# What Does a CAP Domain-Containing Protein Ask of a Minibinder?

The target is a CAP domain-containing protein from Rhizobiaceae, possibly just one domain of it: MQTRRFVLLGSGAAGLALIAGCSTLGTRSSIPGQVVTMDAIERVNAFRVANGRTPLRHDARASEAALSHARTMAENRRMAHNIGVGADFVQRMKGQNVTLPAAENIATGQATVDRALLAWEVSASHRANTLDPRFTGLGVAMAQDTGNGGAPYWAMILSGG

The binder is a 76-residue minibinder, and this starting design is the first incumbent: MKKFSAFIFQGDEVSEVEIELDDDPSKAAKGETITVTTVEGNEVEIDLSKLTIDDQGDYFYKSKDGSYEAIIFDAE

Predicted starting complex, target first:
Amino acid sequence: MQTRRFVLLGSGAAGLALIAGCSTLGTRSSIPGQVVTMDAIERVNAFRVANGRTPLRHDARASEAALSHARTMAENRRMAHNIGVGADFVQRMKGQNVTLPAAENIATGQATVDRALLAWEVSASHRANTLDPRFTGLGVAMAQDTGNGGAPYWAMILSGG
Amino acid sequence: MKKFSAFIFQGDEVSEVEIELDDDPSKAAKGETITVTTVEGNEVEIDLSKLTIDDQGDYFYKSKDGSYEAIIFDAE
């Protein structure tokens, strides 16, 4: 009986795609989200330069860390830096190889990255993170559980790398 | 009715919601307040007569106890 088909399914699974059905845990990791660092970086750097700071570079590790956290916030419908046991910010940065020093700005409800950036620029504590002269790297991401009417969640990580 | 956006800042929390007002907030009566519900369901009160306005037309609010701030601006 169709043993050949099973082998082909294994091979076609390269498509893996799919895996969508991936168990990991994975149904939760499938909350729609994206890295938006390249959409954000020009505005962030214009703001930094206007305030006498050096521009930041795209930091792929910070971008992936921001995406991971934005998804965690969207999955839990909770805006916090620390969600879950052992998930404090420094541990998340170390576990994702983000170079310290690092800081994180988070937000929810903004429909665009520009609105999230504006909110962080006008808030004194979030502005201080954005303008800290120690940082050289930037990662920005959002996630939203659109299938269940969730709000967008935004994360920005500023890093040493 | 006019539509505005509100940024709400509570400690480290930042959210944006839409609100509807009868008219420009600059025309608010003394003591006129609204209640705004954040994305996560928290309610904050804004005394529209206490807003300050910058030269770009954005309205700023700081609660009496400093526990939250708001910025209200045209939804466009």

Where do they meet? On the target, the helical residues Arg115, Leu118, Ala119 and Val122 form a largely nonpolar patch with one positive charge. Beside it lie a strand with Ala107 and Thr108, a loop with Arg77, Arg78 and Met79, and His126. The binder sets Phe7, Phe9 and Val14 against the nonpolar surfaces, while Glu16 pairs with Arg115 and Glu40 sits by the arginine loop.

All structures and binding outcomes here are computer predictions, not laboratory measurements.

## Ser5 to Lys

Ser5, on the binder's first strand, hydrogen-bonds to the target's Arg115. What happens when a longer, positively charged side chain takes its place?

Prediction: this design underperforms the incumbent in silico, so Ser5 stays. Lys5 keeps only a slight touch on Arg115. Two positive charges repel, which probably makes lysine a poor neighbour here.

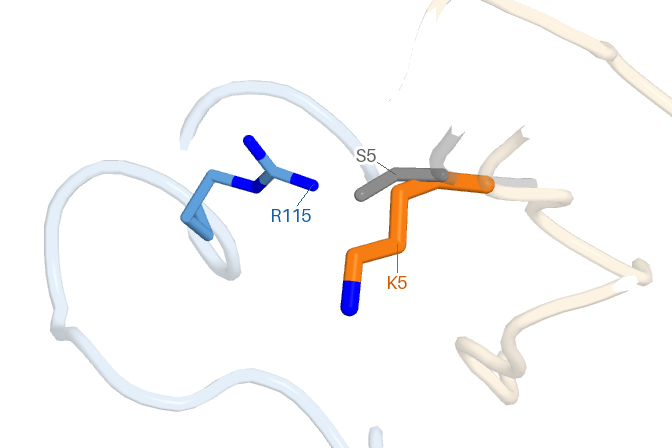
Ser5 to Lys beside the target's Arg115, with the old side chain in gray, the new one in orange and the target residue in blue. Throughout, dashed lines are the polar contacts of just the one model drawn; some don't hold up in repeat predictions, and the text doesn't count them.

## Ala29 to Ser

Ala29 lies in a binder loop and has no steady contact with the target. Can a small hydroxyl group matter there?

Prediction: computed binding goes up, and Ser29 joins the incumbent. Yet Ser29 has no steady target contact either, so the interface does not explain the gain.

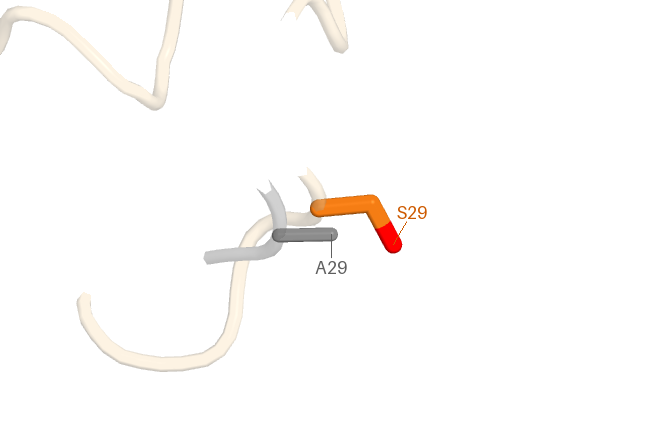
Ala29 to Ser, with no target residue close enough to be drawn.

## Glu13 to Asp, Glu40 to Leu

Glu13, on the second strand, packs against the target's Met79. Glu40, in a loop, packs on Arg78 and Met79 and hydrogen-bonds to Met79's backbone. How does the pair of mutations fare, one keeping its charge and the other losing it?

Prediction: the double mutant is predicted to diminish binding by a large margin, and the incumbent stands. Asp13 still meets Met79, while Leu40 rests on Met79 and Thr108. The pose moves, and Phe7 loses Arg115 as Phe73 loses Leu118. Losing a negative charge near arginines may hurt, but the two mutations cannot be separated.

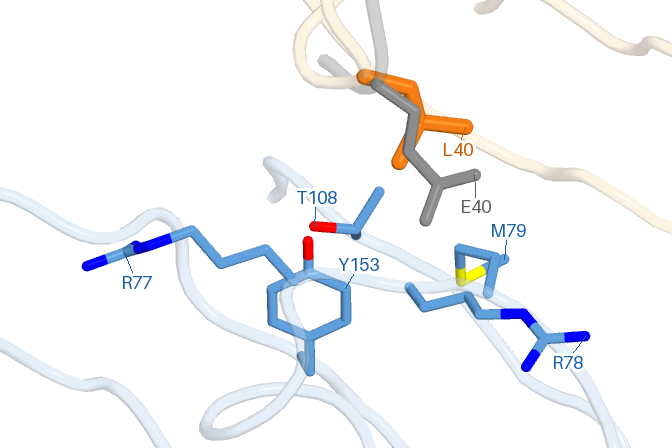
Glu40 to Leu near the target's Arg77, Arg78, Met79, Thr108 and Tyr153.

## Phe9 to Met, Glu40 to Trp

Phe9, on the first strand, covers the target's Ala119, Val122 and Ser123. Glu40 has the contacts just described. Could a flexible methionine and a broad tryptophan serve instead?

Prediction: computed binding goes down sharply, and neither mutation is kept. The model cannot place either new side chain reliably, so there are no contacts to interpret. Tryptophan also removes the charge at 40, a plausible but unisolated cause.

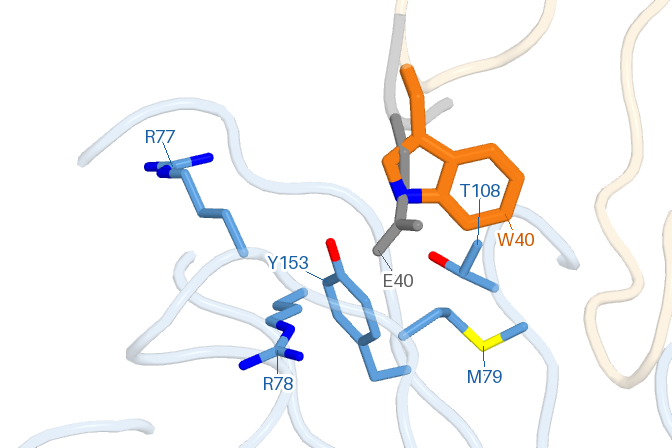
Glu40 to Trp near the target's Arg77, Arg78, Met79, Thr108 and Tyr153.

## Gln10 to Leu, Ile71 to Val

Gln10, on the first strand, has no steady target contact. Ile71, on the seventh, packs against the target's Val122. What follows from making one residue nonpolar and trimming the other?

Prediction: this design outperforms the incumbent in silico, and both mutations carry forward. Leu10 still makes no steady contact and Val71 only grazes Val122, though Phe7 now reaches that residue. Asp12 loses its backbone hydrogen bond to His126, and Ser15 its packing on Thr108. Perhaps the smaller valine leaves room for Phe7, but the gain cannot be assigned to either mutation.

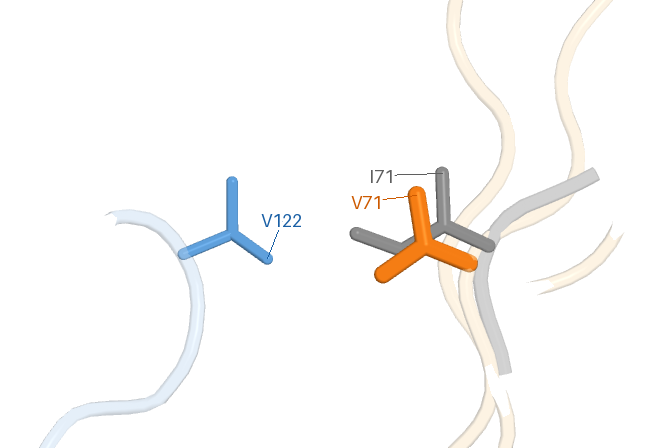
Ile71 to Val beside the target's Val122.

## Glu40 to Lys

Glu40 still packs on the target's Arg78 and Met79 and bonds to Met79's backbone. What if its charge is reversed?

Prediction: the mutation is predicted to diminish binding greatly, so Glu40 remains. No dependable placement emerges for the complex. A positive lysine near Arg77 and Arg78 likely meets repulsion.

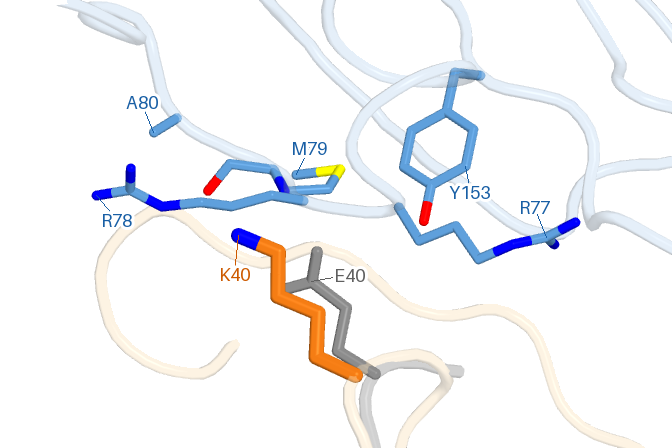
Glu40 to Lys, the variant laid onto the earlier design's pose, near the target's Arg77, Arg78, Met79, Ala80 and Tyr153.

## Val14 to His

Val14, on the second strand, packs on the target's Ala107 and His126, while its backbone pairs with that of Thr108. Would a polar ring suit this place?

Prediction: computed binding drops far below the incumbent's, and Val14 stays. The model gives no reliable pose for His14. Histidine is larger and more polar than valine, likely a poor match for the small, nonpolar Ala107.

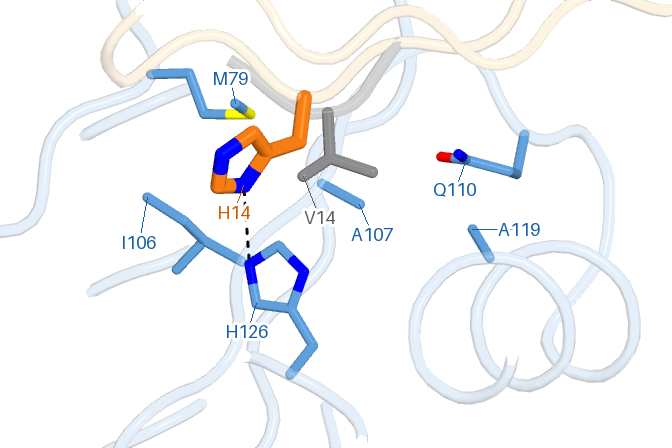
Val14 to His near the target's Met79, Ile106, Ala107, Gln110, Ala119 and His126.

## Val14 to Met

The same valine, with the same contacts, now becomes a longer nonpolar residue. Is being nonpolar enough?

Prediction: this design underperforms badly in silico, and the incumbent is unchanged. Met14 keeps Ala107 and the backbone pairing with Thr108, but exchanges His126 for Ala119 and Trp120. Size is the likely problem: methionine is longer than valine.

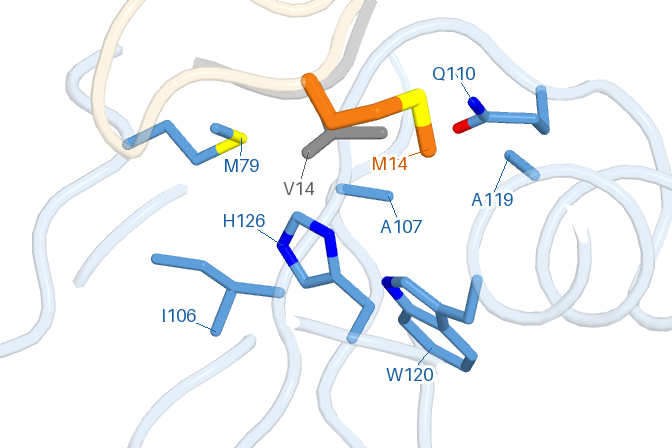
Val14 to Met near the target's Met79, Ile106, Ala107, Gln110, Ala119, Trp120 and His126.

## Phe7 to Ile

Phe7, on the first strand, spans the target's Arg115, Leu118, Ala119 and Val122. Can a smaller, branched nonpolar side chain cover the same ground?

Prediction: the mutation is predicted to diminish binding by a wide margin, so Phe7 stays. Ile7 retains only Ala119, and the pose shifts, bringing Val14 onto Met79. Isoleucine is probably too short to fill the space.

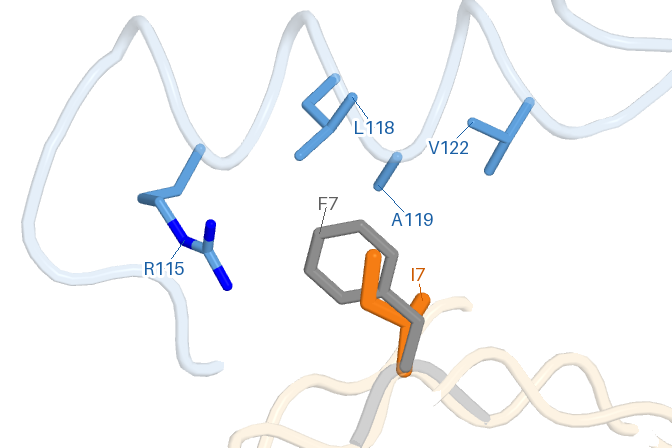
Phe7 to Ile near the target's Arg115, Leu118, Ala119 and Val122.

## Val14 to Glu

Val14 again faces the target's Ala107 and His126. What does a negative charge do at this spot?

Prediction: computed binding goes down steeply, and valine is retained. Glu14 has no trustworthy placement. A charged side chain likely pays a price for sitting against nonpolar Ala107.

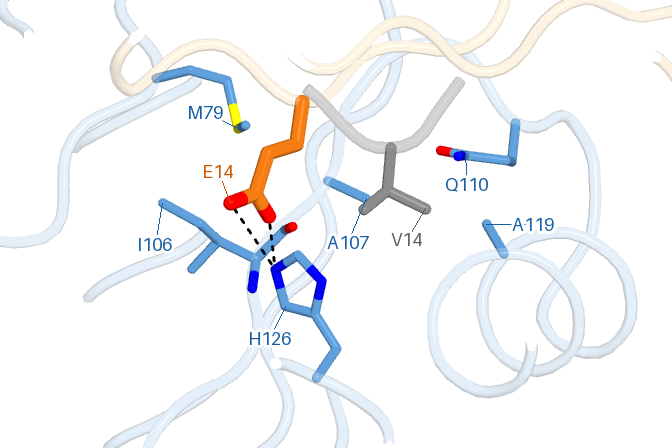
Val14 to Glu near the target's Met79, Ile106, Ala107, Gln110, Ala119 and His126.

## Glu40 to Arg

Glu40 holds the target's Arg78 and Met79, including Met79's backbone. Arginine is long and can hydrogen-bond too; does that compensate for its opposite charge?

Prediction: this design underperforms the incumbent in silico, plainly but not drastically, and is set aside. Arg40 packs on Arg77, Arg78 and Met79 and hydrogen-bonds to Arg77's backbone. Contacts alone evidently do not suffice; repulsion between like charges is a reasonable inference.

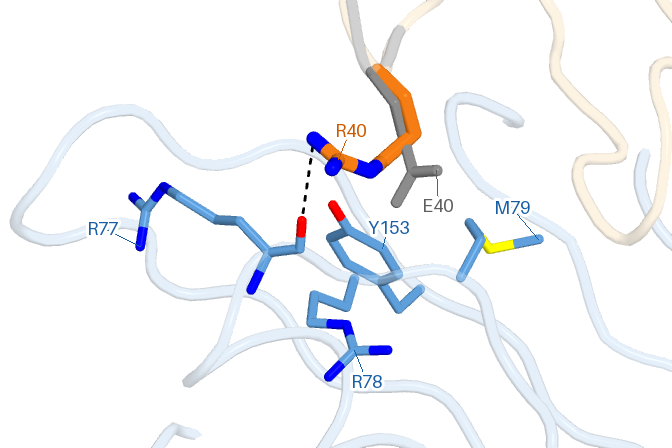
Glu40 to Arg near the target's Arg77, Arg78, Met79 and Tyr153.

## Phe9 to Tyr

Phe9 packs on the target's Ala119, Val122 and Ser123. What does adding a hydroxyl to the ring change?

Prediction: computed binding holds level, so the incumbent keeps Phe9. Tyr9 stays on Ala119 and Ser123 and hydrogen-bonds to Ala119's backbone, but no longer packs on Val122, which Phe7 also releases. The new polar contact may offset the lost nonpolar ones.

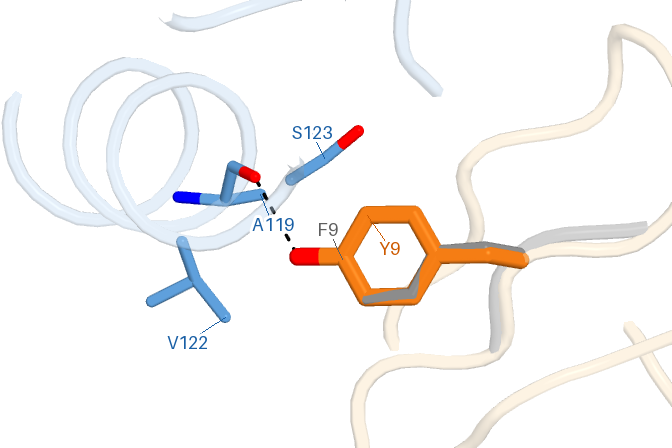
Phe9 to Tyr near the target's Ala119, Val122 and Ser123.

## Phe73 to Leu

Phe73, on the seventh strand, packs on the target's Leu118. Does this position need its aromatic ring?

Prediction: the mutation is predicted to boost binding, and Leu73 enters the incumbent. It packs on Arg115 instead. Ser5 hydrogen-bonds to Arg115, as does the backbone of Asp74, and Phe60 reaches Val122. A smaller side chain may let these neighbours settle closer.

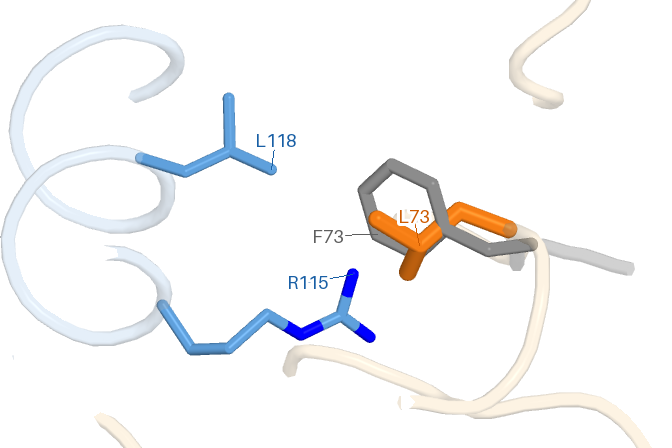
Phe73 to Leu near the target's Arg115 and Leu118.

## Ser15 to Leu

Ser15, on the second strand, only brushes the target's Thr108 and Gln110. Would a bulkier, nonpolar residue gain a hold?

Prediction: computed binding falls far, and Ser15 stays. Leu15 touches the same two residues just as lightly. The pose shifts, however: Glu40 loses Arg78 and Met79, and Phe60 loses Val122, while Asp12 gains His81. Leucine's direct contacts do not explain the shift.

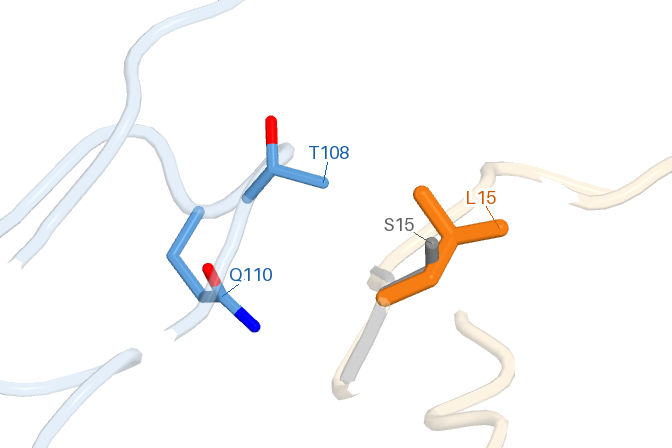
Ser15 to Leu near the target's Thr108 and Gln110.

## Ser5 to Met, Val71 to Ile

Ser5 hydrogen-bonds to the target's Arg115; Val71 lightly touches Val122. What if both become larger and nonpolar?

Prediction: the pair underperforms by a wide margin in silico, and the incumbent holds. Met5 barely meets Arg115, whereas Ile71 packs on Val122. Phe60 loses Val122, and both Asp74 and Glu76 lose contacts with Arg115. Methionine cannot replace serine's hydrogen bond, a likely cost, though the mutations' effects remain entangled.

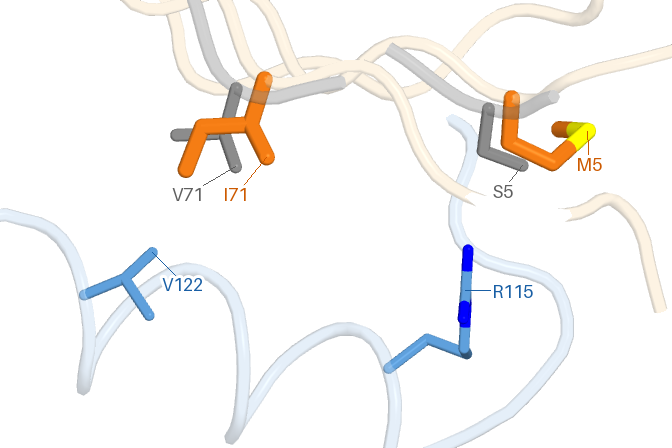
Ser5 to Met and Val71 to Ile near the target's Arg115 and Val122.

## Phe7 to Glu, Leu73 to Met

Phe7 packs on the target's Leu118, Ala119 and Val122, and Leu73 on Arg115. Could a charge partner for Arg115 outweigh a lost ring?

Prediction: the double mutant is predicted to diminish binding severely, and neither mutation is adopted. Glu7 does form a salt bridge with Arg115, and Met73 still packs there. But the pose shifts, and Phe60, Asp74 and Glu76 lose contacts. Giving up nonpolar cover over Leu118 and its neighbours probably costs more, although the pair is not separated.

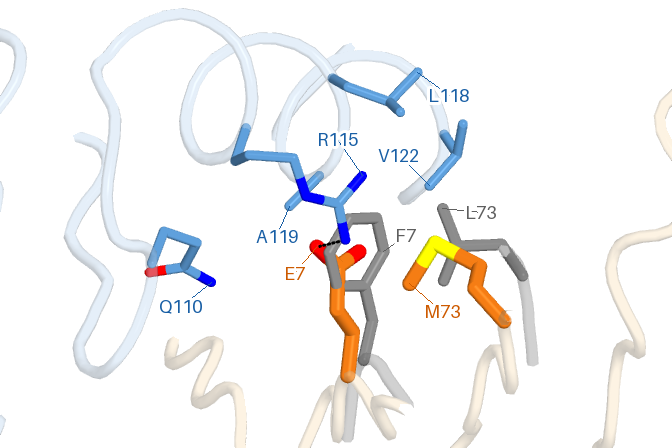
Phe7 to Glu and Leu73 to Met near the target's Gln110, Arg115, Leu118, Ala119 and Val122.

## Phe7 to Met

Phe7 has the same nonpolar partners as before. Can a long, flexible side chain stand in for the ring?

Prediction: computed binding is essentially unchanged, so Phe7 remains. Met7 packs on Arg115, Leu118 and Ala119. In the shifted pose, Ser5 loses its bond to Arg115 and Glu76 its salt bridge there, while Glu76 gains hydrogen bonds to Thr112. Methionine's length and nonpolar character probably preserve enough cover.

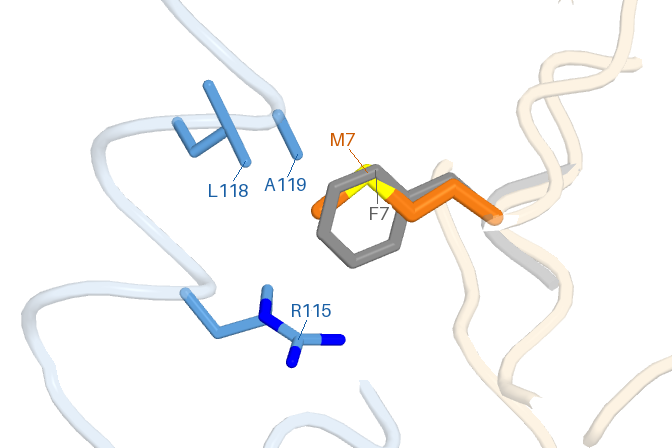
Phe7 to Met, the old binder laid onto the new pose, near the target's Arg115, Leu118 and Ala119.

## Glu40 to Tyr

Glu40 packs on the target's Arg78 and Met79 and bonds to Met79's backbone. Can tyrosine keep those contacts without the charge?

Prediction: this design falls far short of the incumbent in silico, and Glu40 stays. Yet Tyr40 keeps all those contacts and adds Thr108, and Ser15, Val71 and Leu73 gain packing too. The missing negative charge near the arginines is the likeliest explanation; the contacts themselves offer none.

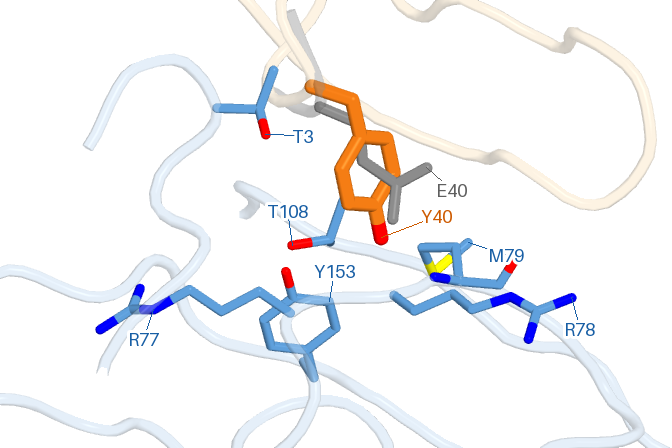
Glu40 to Tyr near the target's Thr3, Arg77, Arg78, Met79, Thr108 and Tyr153.

## The Design That Stands

The overall best carries Ala29 to Ser, Gln10 to Leu, Ile71 to Val and Phe73 to Leu, and is predicted to bind far better than the starting design: MKKFSAFIFLGDEVSEVEIELDDDPSKASKGETITVTTVEGNEVEIDLSKLTIDDQGDYFYKSKDGSYEAVILDAE

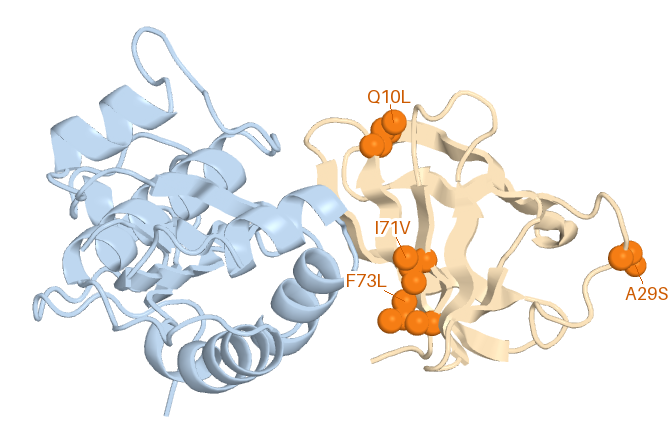
The whole final complex, target in pale blue and binder in pale orange, with the side chains that differ from the start as orange spheres.

## What Does This Target Want?

The predictions favor a long nonpolar side chain at binder position 7, over the target's Leu118 and Ala119: phenylalanine and methionine score alike, while isoleucine falls short. Position 9 accepts phenylalanine or tyrosine. Position 14 wants compact valine against Ala107; histidine, glutamate and methionine all fare much worse.

Position 40 wants glutamate. All five replacements lose its negative charge beside Arg77 and Arg78, and all are predicted to weaken binding, though leucine and tryptophan were tried only alongside other mutations.

Around Arg115, small, polar Ser5 is favored over lysine, and probably over methionine, which came paired. Leu73 improves on phenylalanine. Glu16 and Glu76 form salt bridges with Arg115 in the final model, but neither was varied. Ser15 is best left small and polar.

What should a designer avoid? Positive charge near the arginines, bulk or charge at position 14, and the assumption that more contacts mean better binding. The gains with Ser29, and with Leu10 and Val71 together, also warn that contacts do not explain everything.